Mutations in a minibinder against endonuclease III

The target was endonuclease III from Actinomycetes.

Target sequence: MEPSHTRNQAILRAAQIYERLGQAFPDARCELDYSSPWQLLVATVLSAQTTDKRVNAVTPELFARWPQPVDLASADTARVRAVINSLGFGTRRAANIIEMAHQVDDRYGGEVPANEGELVGLAGVGRKTAHVVMAEAFGAPVLAVDTHVMRTARRLGLTSHADPLGVERDLTAIFPARELPLLSHRLIFLGRRVCAARRPNCAQCALAPLCPSASPAPTAGNARGQGAGAPSV

Starting binder sequence: NEEELERDFLWAIFGLVNGPDLTYIKVYRGGVVISFSSNGDDDYSVSVYSSSSSSSSSSELSEEEREKYRKKFRELLKQYKASQ

Structure prediction before any mutation:
């Protein structure tokens, strides 16, 4: 078996999956509210281990009180904590965004950098956060890998990796670069609304006919394990 | 980077064959645009051109380079159809 045939089969299967994701989630998008790259960066850092809905409930007041990096950098930590306290971990979250604001102001004149290397140097910013900001604010063709992306991609048989970098590498190899930001959104929506970590709702899942992890298992002619499927047509 | 070219071409083929409203798809590779068009009845054409308008670029796509992309598309389309 030529390695190129197996790869091409995986690519064509990925295209089928992506088509169904688009039909199921035509509204897939970044659900954080923001009006600038700075606001997006802050909101994304705050979104760790909580929901976008909870973050959106606090960010209007946060940005009204401290609209620019220089303002947040100079803010009283206790007052920042009070505004964001409903997210949990308020002391740590407040410390992170205040230090991040210092760094953005000091290093970049208040402008959020558009590249990964500079972004990951900021307090509270990891690779996933950097890729969210790069894709959403700057149009970079990069994939943001979170727990929803990892879980859904593995269950769909698009990757066998359990680590974020392995998942990113496998998906980047099979999806066109231009589609990677929207792929992130579509997989996140699948993971949030249907393919839960516990008790995934396969009965309502538009991907169940193609999913090797579906319960009940799909008909053998419609689903293949990792990298084995070929599209009809 | 040939793997990326094949990936992008296969996605374009899938889109044209299975997209009811698509008449063309573009694939970008550096300063090169490869445009795939559906002419109907499983008939496809490929246009290859430079996206650069800079006169400082001494490289223009030769017909040999253009035909290389057309040949790759035809090979992958033939493989796709044979796998049906």
């Amino acid at each position: 078996m030529e390695p190129s045939h197996t790869r091409n089969q995986a690519i064509l299967r990925a295209a089928q999956i992506y088509e169904r994701l688009g039909q199921a989630f035509p509204d897939a998008r970044c659900e954080l509210d923001y009006s600038s790259p700075w606001q997006l960066l802050v909101a994304t850092v705050l979104s760790a281990q909580t929901t976008d809905k909870r973050v959106n409930a606090v960010t209007p007041e946060l940005f009204a009180r401290w609209p620019q990096p220089v303002d947040l950098a100079s803010a009283d930590t206790a007052r920042v904590r009070a505004v964001i306290n409903s997210l949990g971990f308020g002391t740590r979250r407040a410390a992170n965004i205040i230090e991040m604001a210092h760094q953005v102001d000091d290093r970049y004149g208040g402008e959020v950098p558009a590249n990964e290397g500079e972004l990951v140097g900021l307090a509270g910013v990891g690779r996933k956060t950097a890729h969210v900001v790069m894709a959403e604010a700057f149009g970079a063709p990069v994939l943001a890998v979170d727990t929803h992306v990892m879980r859904t991609a593995r269950r769909l048989g698009l990757t066998s990796h359990a680590d974020p970098l392995g998942v990113e590498r496998d998906l980047t190899a099979i999806f066109p670069a231009r589609e990677l930001p929207l792929l992130s959104h579509r997989l996140i929506f699948l993971g949030r609304r249907v393919c839960a970590a516990r008790r995934p709702n396969c009965a309502q899942c538009a991907l169940a006919p193609l999913c090797p992890s579906a319960s009940p298992a799909p008909t053998a002619g419609n689903a293949r394990g990792q990298g084995a499927g070929a599209p009809s047509v | 980077n040939e793997e990326e070219l094949e990936r992008d071409f296969l996605w374009a083929i899938f889109g044209l064959v299975n997209g009811p409203d698509l008449t063309y798809i573009k694939v970008y590779r550096g300063g090169v645009v490869i445009s795939f068009s559906s002419n109907g009845d499983d008939d496809y054409s490929v246009s290859v051109y430079s996206s650069s308008s800079s006169s400082s670029s001494s490289s223009e796509l030769s017909e040999e380079e253009r035909e290389k992309y057309r040949k790759k598309f035809r090979e992958l389309l033939k493989q796709y159809k044979a796998s049906q």

None of these binders was made or assayed, so every structure and binding effect described here is a prediction.

1. The first variant was L10Y/Y80V. The binder's Leu10, in helix 1, had rested against target Asn8, Ile11 and Leu12, and its Tyr80, in helix 2, had also touched target Leu12. The pair was predicted to be severely damaging and was dropped. No reliable binding pose emerged. A bulkier residue at 10 and a smaller one at 80 could both have spoiled the fit around Leu12, but their effects could not be separated.

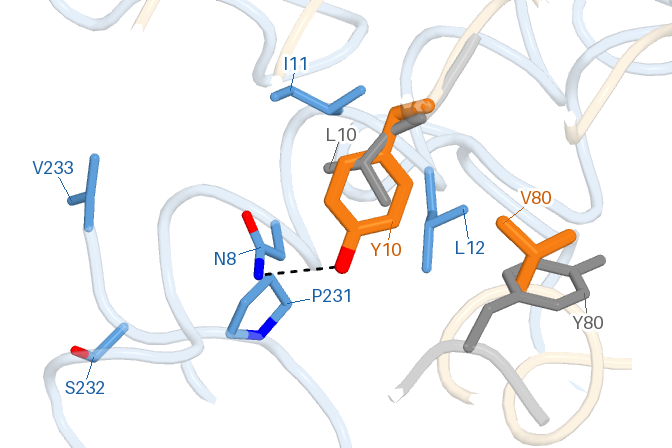
L10Y/Y80V near target Asn8, Ile11 and Leu12, with old side chains in gray, new ones in orange and target residues in blue. The close-ups each come from a single predicted structure, whose polar contacts are dashed; only those that persist from model to model count as bonds in the text.

2. G15F put an aromatic ring on binder helix 1, where glycine had made no consistent contact with the target. This variant outperformed the starting design in silico and became the running best. Phe15 lay against target Ala15, Tyr18 and Glu19. Binder Trp11 gained contact with target Glu179 but lost its hydrogen bond to the Ile174 backbone, and binder Leu10 slipped off target Leu12. Covering unused helical surface probably outweighed those losses, and replacing glycine may also have steadied the binder's helix.

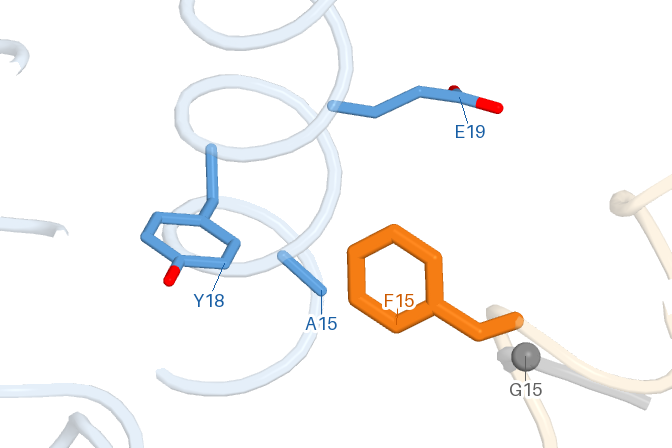
G15F beside target Ala15, Tyr18 and Glu19.

3. R7W replaced the binder's Arg7, in helix 1, which had lain across target Ile11, Ile174, Phe175 and Pro176 and hydrogen-bonded to the Thr172 backbone. The mutation was predicted to be highly damaging, and it was discarded. The complex could no longer be modelled with confidence. Arginine combines a flexible hydrocarbon stem with a tip that donates hydrogen bonds, and a rigid indole probably could not do both jobs here.

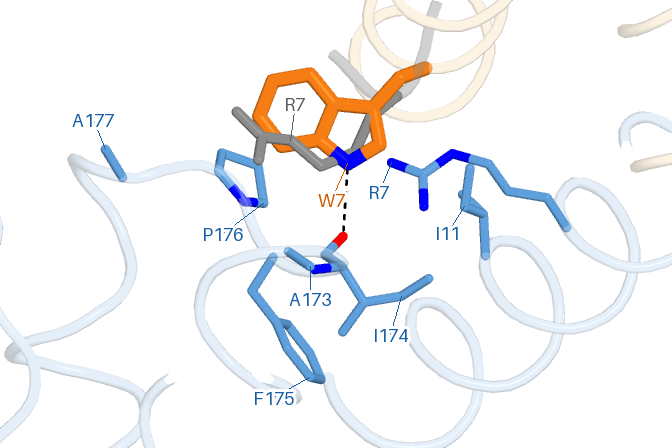
R7W among target Ile11, Ile174, Phe175 and Pro176.

4. R29Y changed a residue in binder strand 1 that had no lasting target contact. It was predicted to be tolerated, with no real gain, so the running best stood. Tyr29 also stayed clear of the target. Elsewhere, binder Trp11 traded target Glu179 for Ile11 and a hydrogen bond to the Ile174 backbone, while Phe15 lost target Ala15 and Glu19. These shifts had no evident net effect.

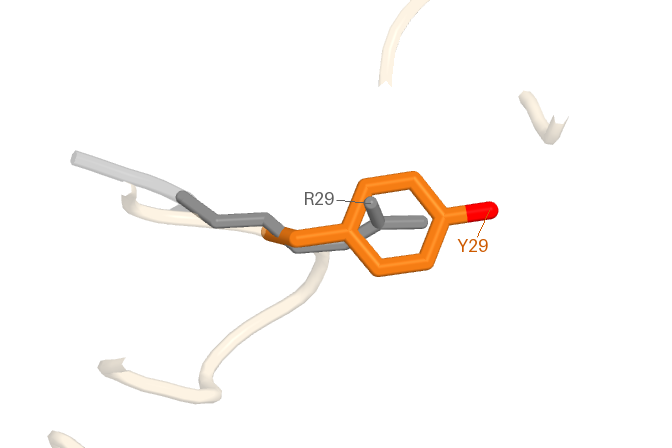
R29Y, with no target residue near enough to draw.

5. L10E/F15D placed two acids on binder helix 1. Leu10 had been touching target Asn8 and Ile11, and Phe15 had covered target Ala15, Tyr18 and Glu19. In silico, the variant underperformed the running best by a wide margin and was set aside. It yielded no dependable pose. Burying carboxylates is costly, and Asp15 might also have been repelled by target Glu19, though neither mutation could be blamed individually.

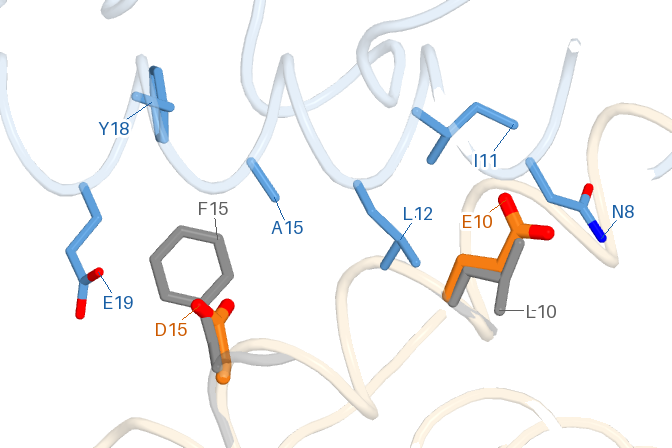
L10E/F15D laid onto the earlier design's pose, with target Asn8, Ile11, Leu12, Ala15, Tyr18 and Glu19.

6. R7G/L10F altered two binder residues that shared target Ile11. Arg7 had also reached the target stretch from Thr172 to Pro176, and Leu10 had touched target Asn8. The combination was predicted to be very damaging and was not kept. The binder's placement became uncertain. Glycine removed the side chain that had bridged two parts of the target, and phenylalanine may have crowded the leucine's site. Either could have been responsible.

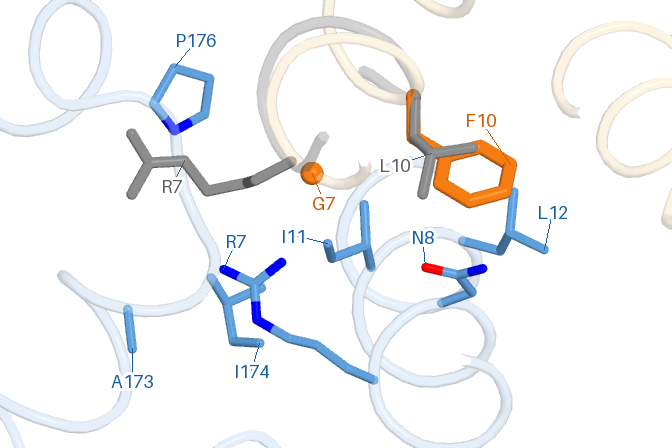
R7G/L10F near target Asn8, Ile11, Leu12, Ile174 and Pro176.

7. K26E reversed a charge in binder strand 1, where the lysine had formed no regular contact with the target. The variant underperformed in silico, and Lys26 stayed. Glu26 did not engage the target either, so the contacts left this result unexplained.

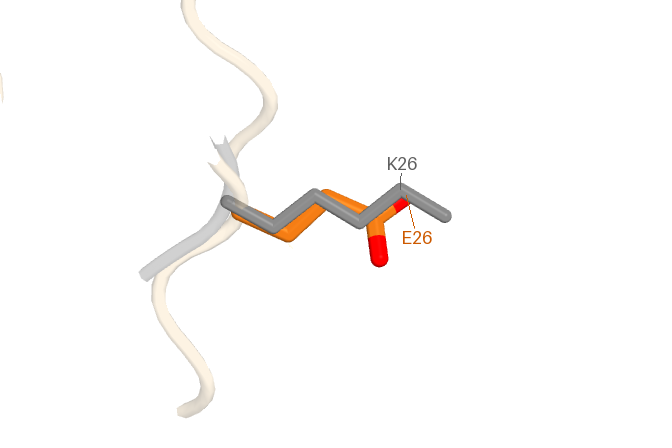
K26E, with no target residue within drawing range.

8. F15Y added a hydroxyl to the binder ring that had sat on target Ala15, Tyr18 and Glu19. The running best outperformed this variant in silico, so phenylalanine remained. Tyr15 left those three residues to touch and hydrogen-bond with target Glu179, which binder Trp11 no longer reached. Binder Leu10 regained target Leu12, Trp11 recovered its bond to the Ile174 backbone, and binder Gln79 bonded to target Asn8. The added hydrogen bonds apparently did not make up for the ring's lost packing.

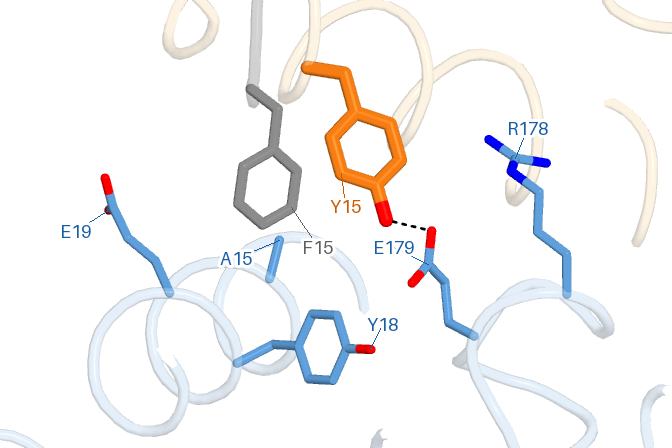
F15Y with target Ala15, Tyr18, Glu19 and Glu179.

9. G19N gave a side chain to a binder loop position that had lacked any steady contact with the target. The mutation was predicted to be advantageous and was carried forward alongside G15F. Asn19 formed a hydrogen bond with target Glu19. Its amide probably helped by supplying a donor to that carboxylate while leaving the existing packing intact.

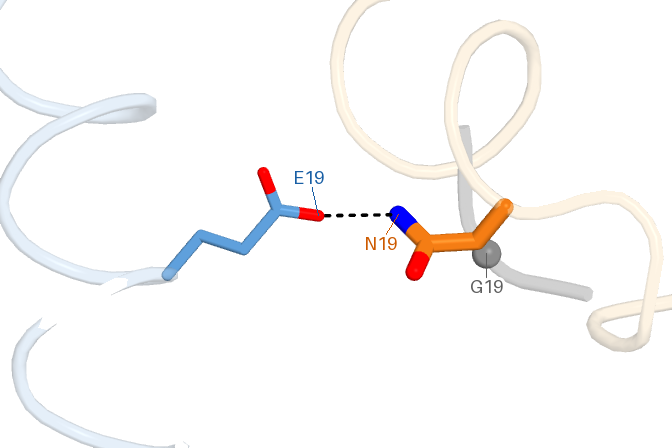
G19N next to target Glu19.

10. E3Q removed a negative charge early in binder helix 1, where Glu3 had made a backbone hydrogen bond with target Arg7. The computed outcome was essentially unchanged, and Glu3 was retained. Gln3 kept the bond and also leaned against the arginine. A bond involving the backbone need not depend on side-chain charge, which may explain the tolerance.

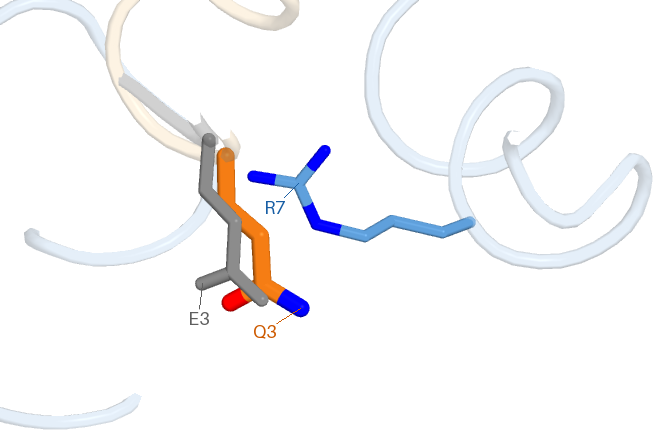
E3Q next to target Arg7.

11. E4D/W11F shrank two side chains in binder helix 1. Glu4 had only grazed target Arg7, whereas Trp11 had contacted target Ala14, Ala15, Tyr18, Phe175, Pro176 and Glu179. This variant outperformed the running best in silico and took its place, with both mutations kept. Asp4 still just brushed target Arg7, and Phe11 held all of the tryptophan's partners except Glu179. The smaller ring may have fitted this largely nonpolar site more comfortably, but without either single mutant the gain belonged to the pair.

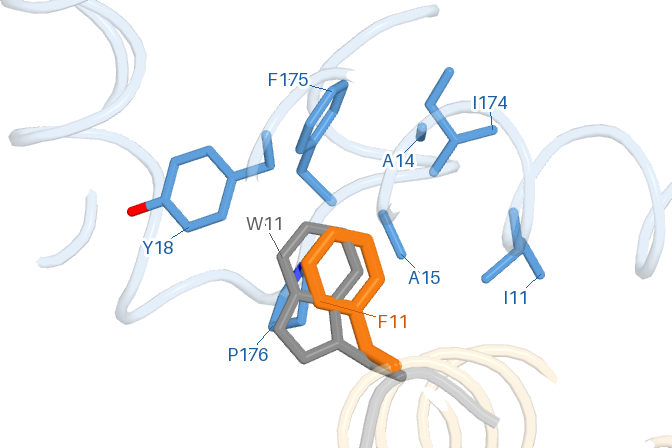
The W11F mutation of E4D/W11F, among target Ala14, Ala15, Tyr18, Phe175 and Pro176.

12. N39L swapped a polar residue for a hydrophobic one in binder strand 2, at a position with no persistent target contact. The swap was predicted to be tolerated but brought no benefit, and it was not adopted. Leu39 likewise stayed off the target, so it presumably had nothing there to pack against.

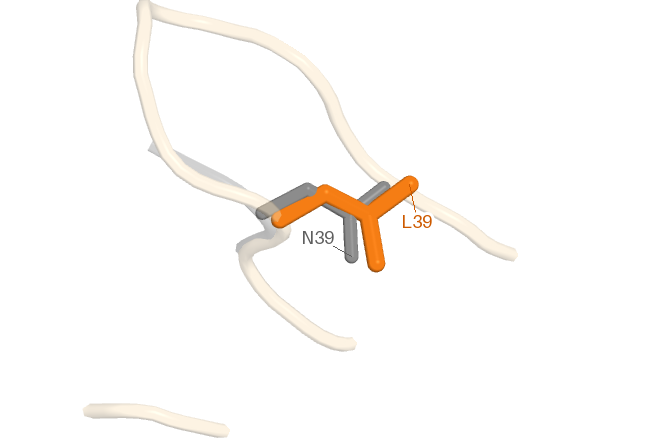
N39L, with no target residue close enough to show.

13. L10A trimmed the binder leucine that, in the running best, touched target Asn8, Ile11 and Leu12. This was predicted to be strongly damaging, and leucine was kept. Ala10 scarcely reached Ile11 and Leu12, and binder Asp8 lost its contact with target Pro176. As a single mutation, it showed that position 10 mattered in its own right, probably because a methyl group was too short to cover the hydrophobic patch.

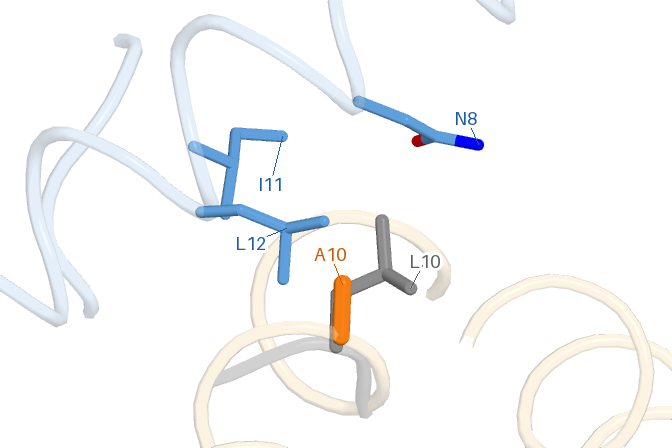
L10A facing target Asn8, Ile11 and Leu12.

14. F15Y was made again, now in a binder carrying Asp4, Phe11 and Asn19. Phe15 had still been resting on target Ala15, Tyr18 and Glu19. The variant underperformed in silico and was rejected. This time Tyr15 stayed on Tyr18 and Glu19 and hydrogen-bonded to the Glu19 backbone, while binder Phe11 picked up target Ile11. Both tyrosine variants had lost target Ala15, suggesting that the hydroxyl drew the ring away from its preferred seat.

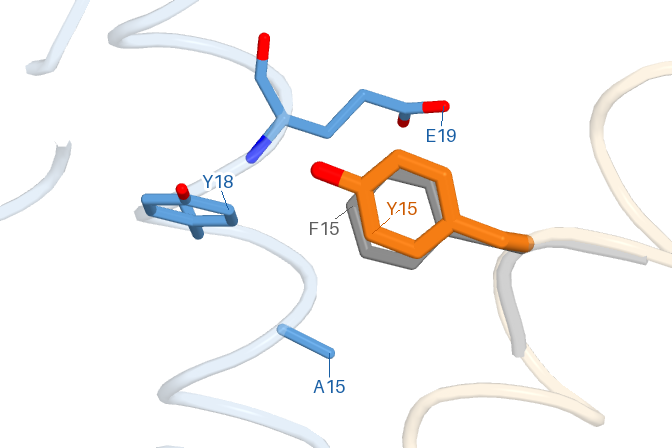
F15Y beside target Ala15, Tyr18 and Glu19.

15. D43E lengthened an acidic side chain in binder strand 3 that had no sustained contact with the target. It was predicted to be about neutral, leaving the running best in place. Glu43 found no target partner either, consistent with a conservative change outside the interface.

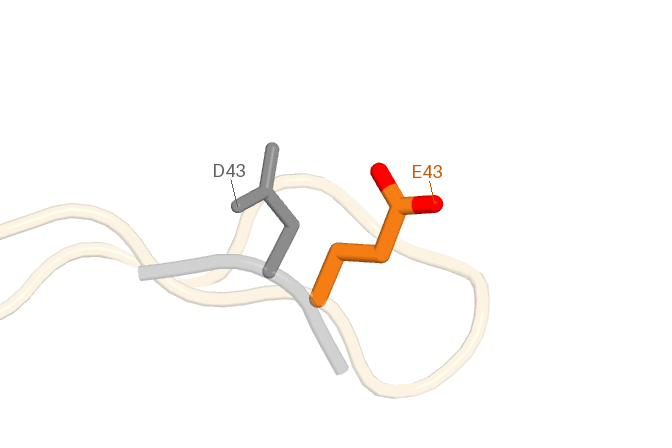
D43E, with no target residue near enough to include.

The best design overall was variant 11, which carried E4D/W11F/G15F/G19N. It far outperformed the starting design in silico, and its interface was predicted with confidence.

Final binder sequence: NEEDLERDFLFAIFFLVNNPDLTYIKVYRGGVVISFSSNGDDDYSVSVYSSSSSSSSSSELSEEEREKYRKKFRELLKQYKASQ

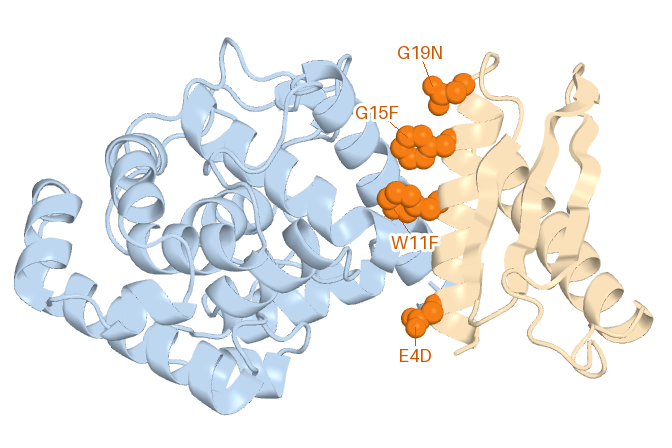
The whole final complex, with the target in pale blue, the binder in pale orange and side chains that differ from the start as orange spheres.

The predictions favored a binder whose helix 1 covered the target helix from Arg7 to Glu19 and the neighboring Thr172 to Pro176. At binder position 7 they favored arginine, which packed on target Ile11, Ile174, Phe175 and Pro176 and finally bonded to the backbones of both Thr172 and Phe175. Position 10 suited leucine's medium-sized aliphatic side chain. Phenylalanine served at 11, on the evidence of a double mutant, and was preferred to glycine or tyrosine at 15. At loop position 19, asparagine provided a hydrogen bond to target Glu19.

Binder Phe14 lay on target Ala15, Gln16 and Glu19, Tyr80 on Leu12, Asp8 on Pro176 and Tyr28 on Arg178, but none was varied alone. Mutations at binder positions 3, 29, 39 and 43 made little difference. The predictions argued against tryptophan at 7, alanine at 10, tyrosine at 15 and glutamate at 26. They also disfavored the pairs that put an aromatic or acidic residue at 10, although the accompanying mutations may have caused those losses.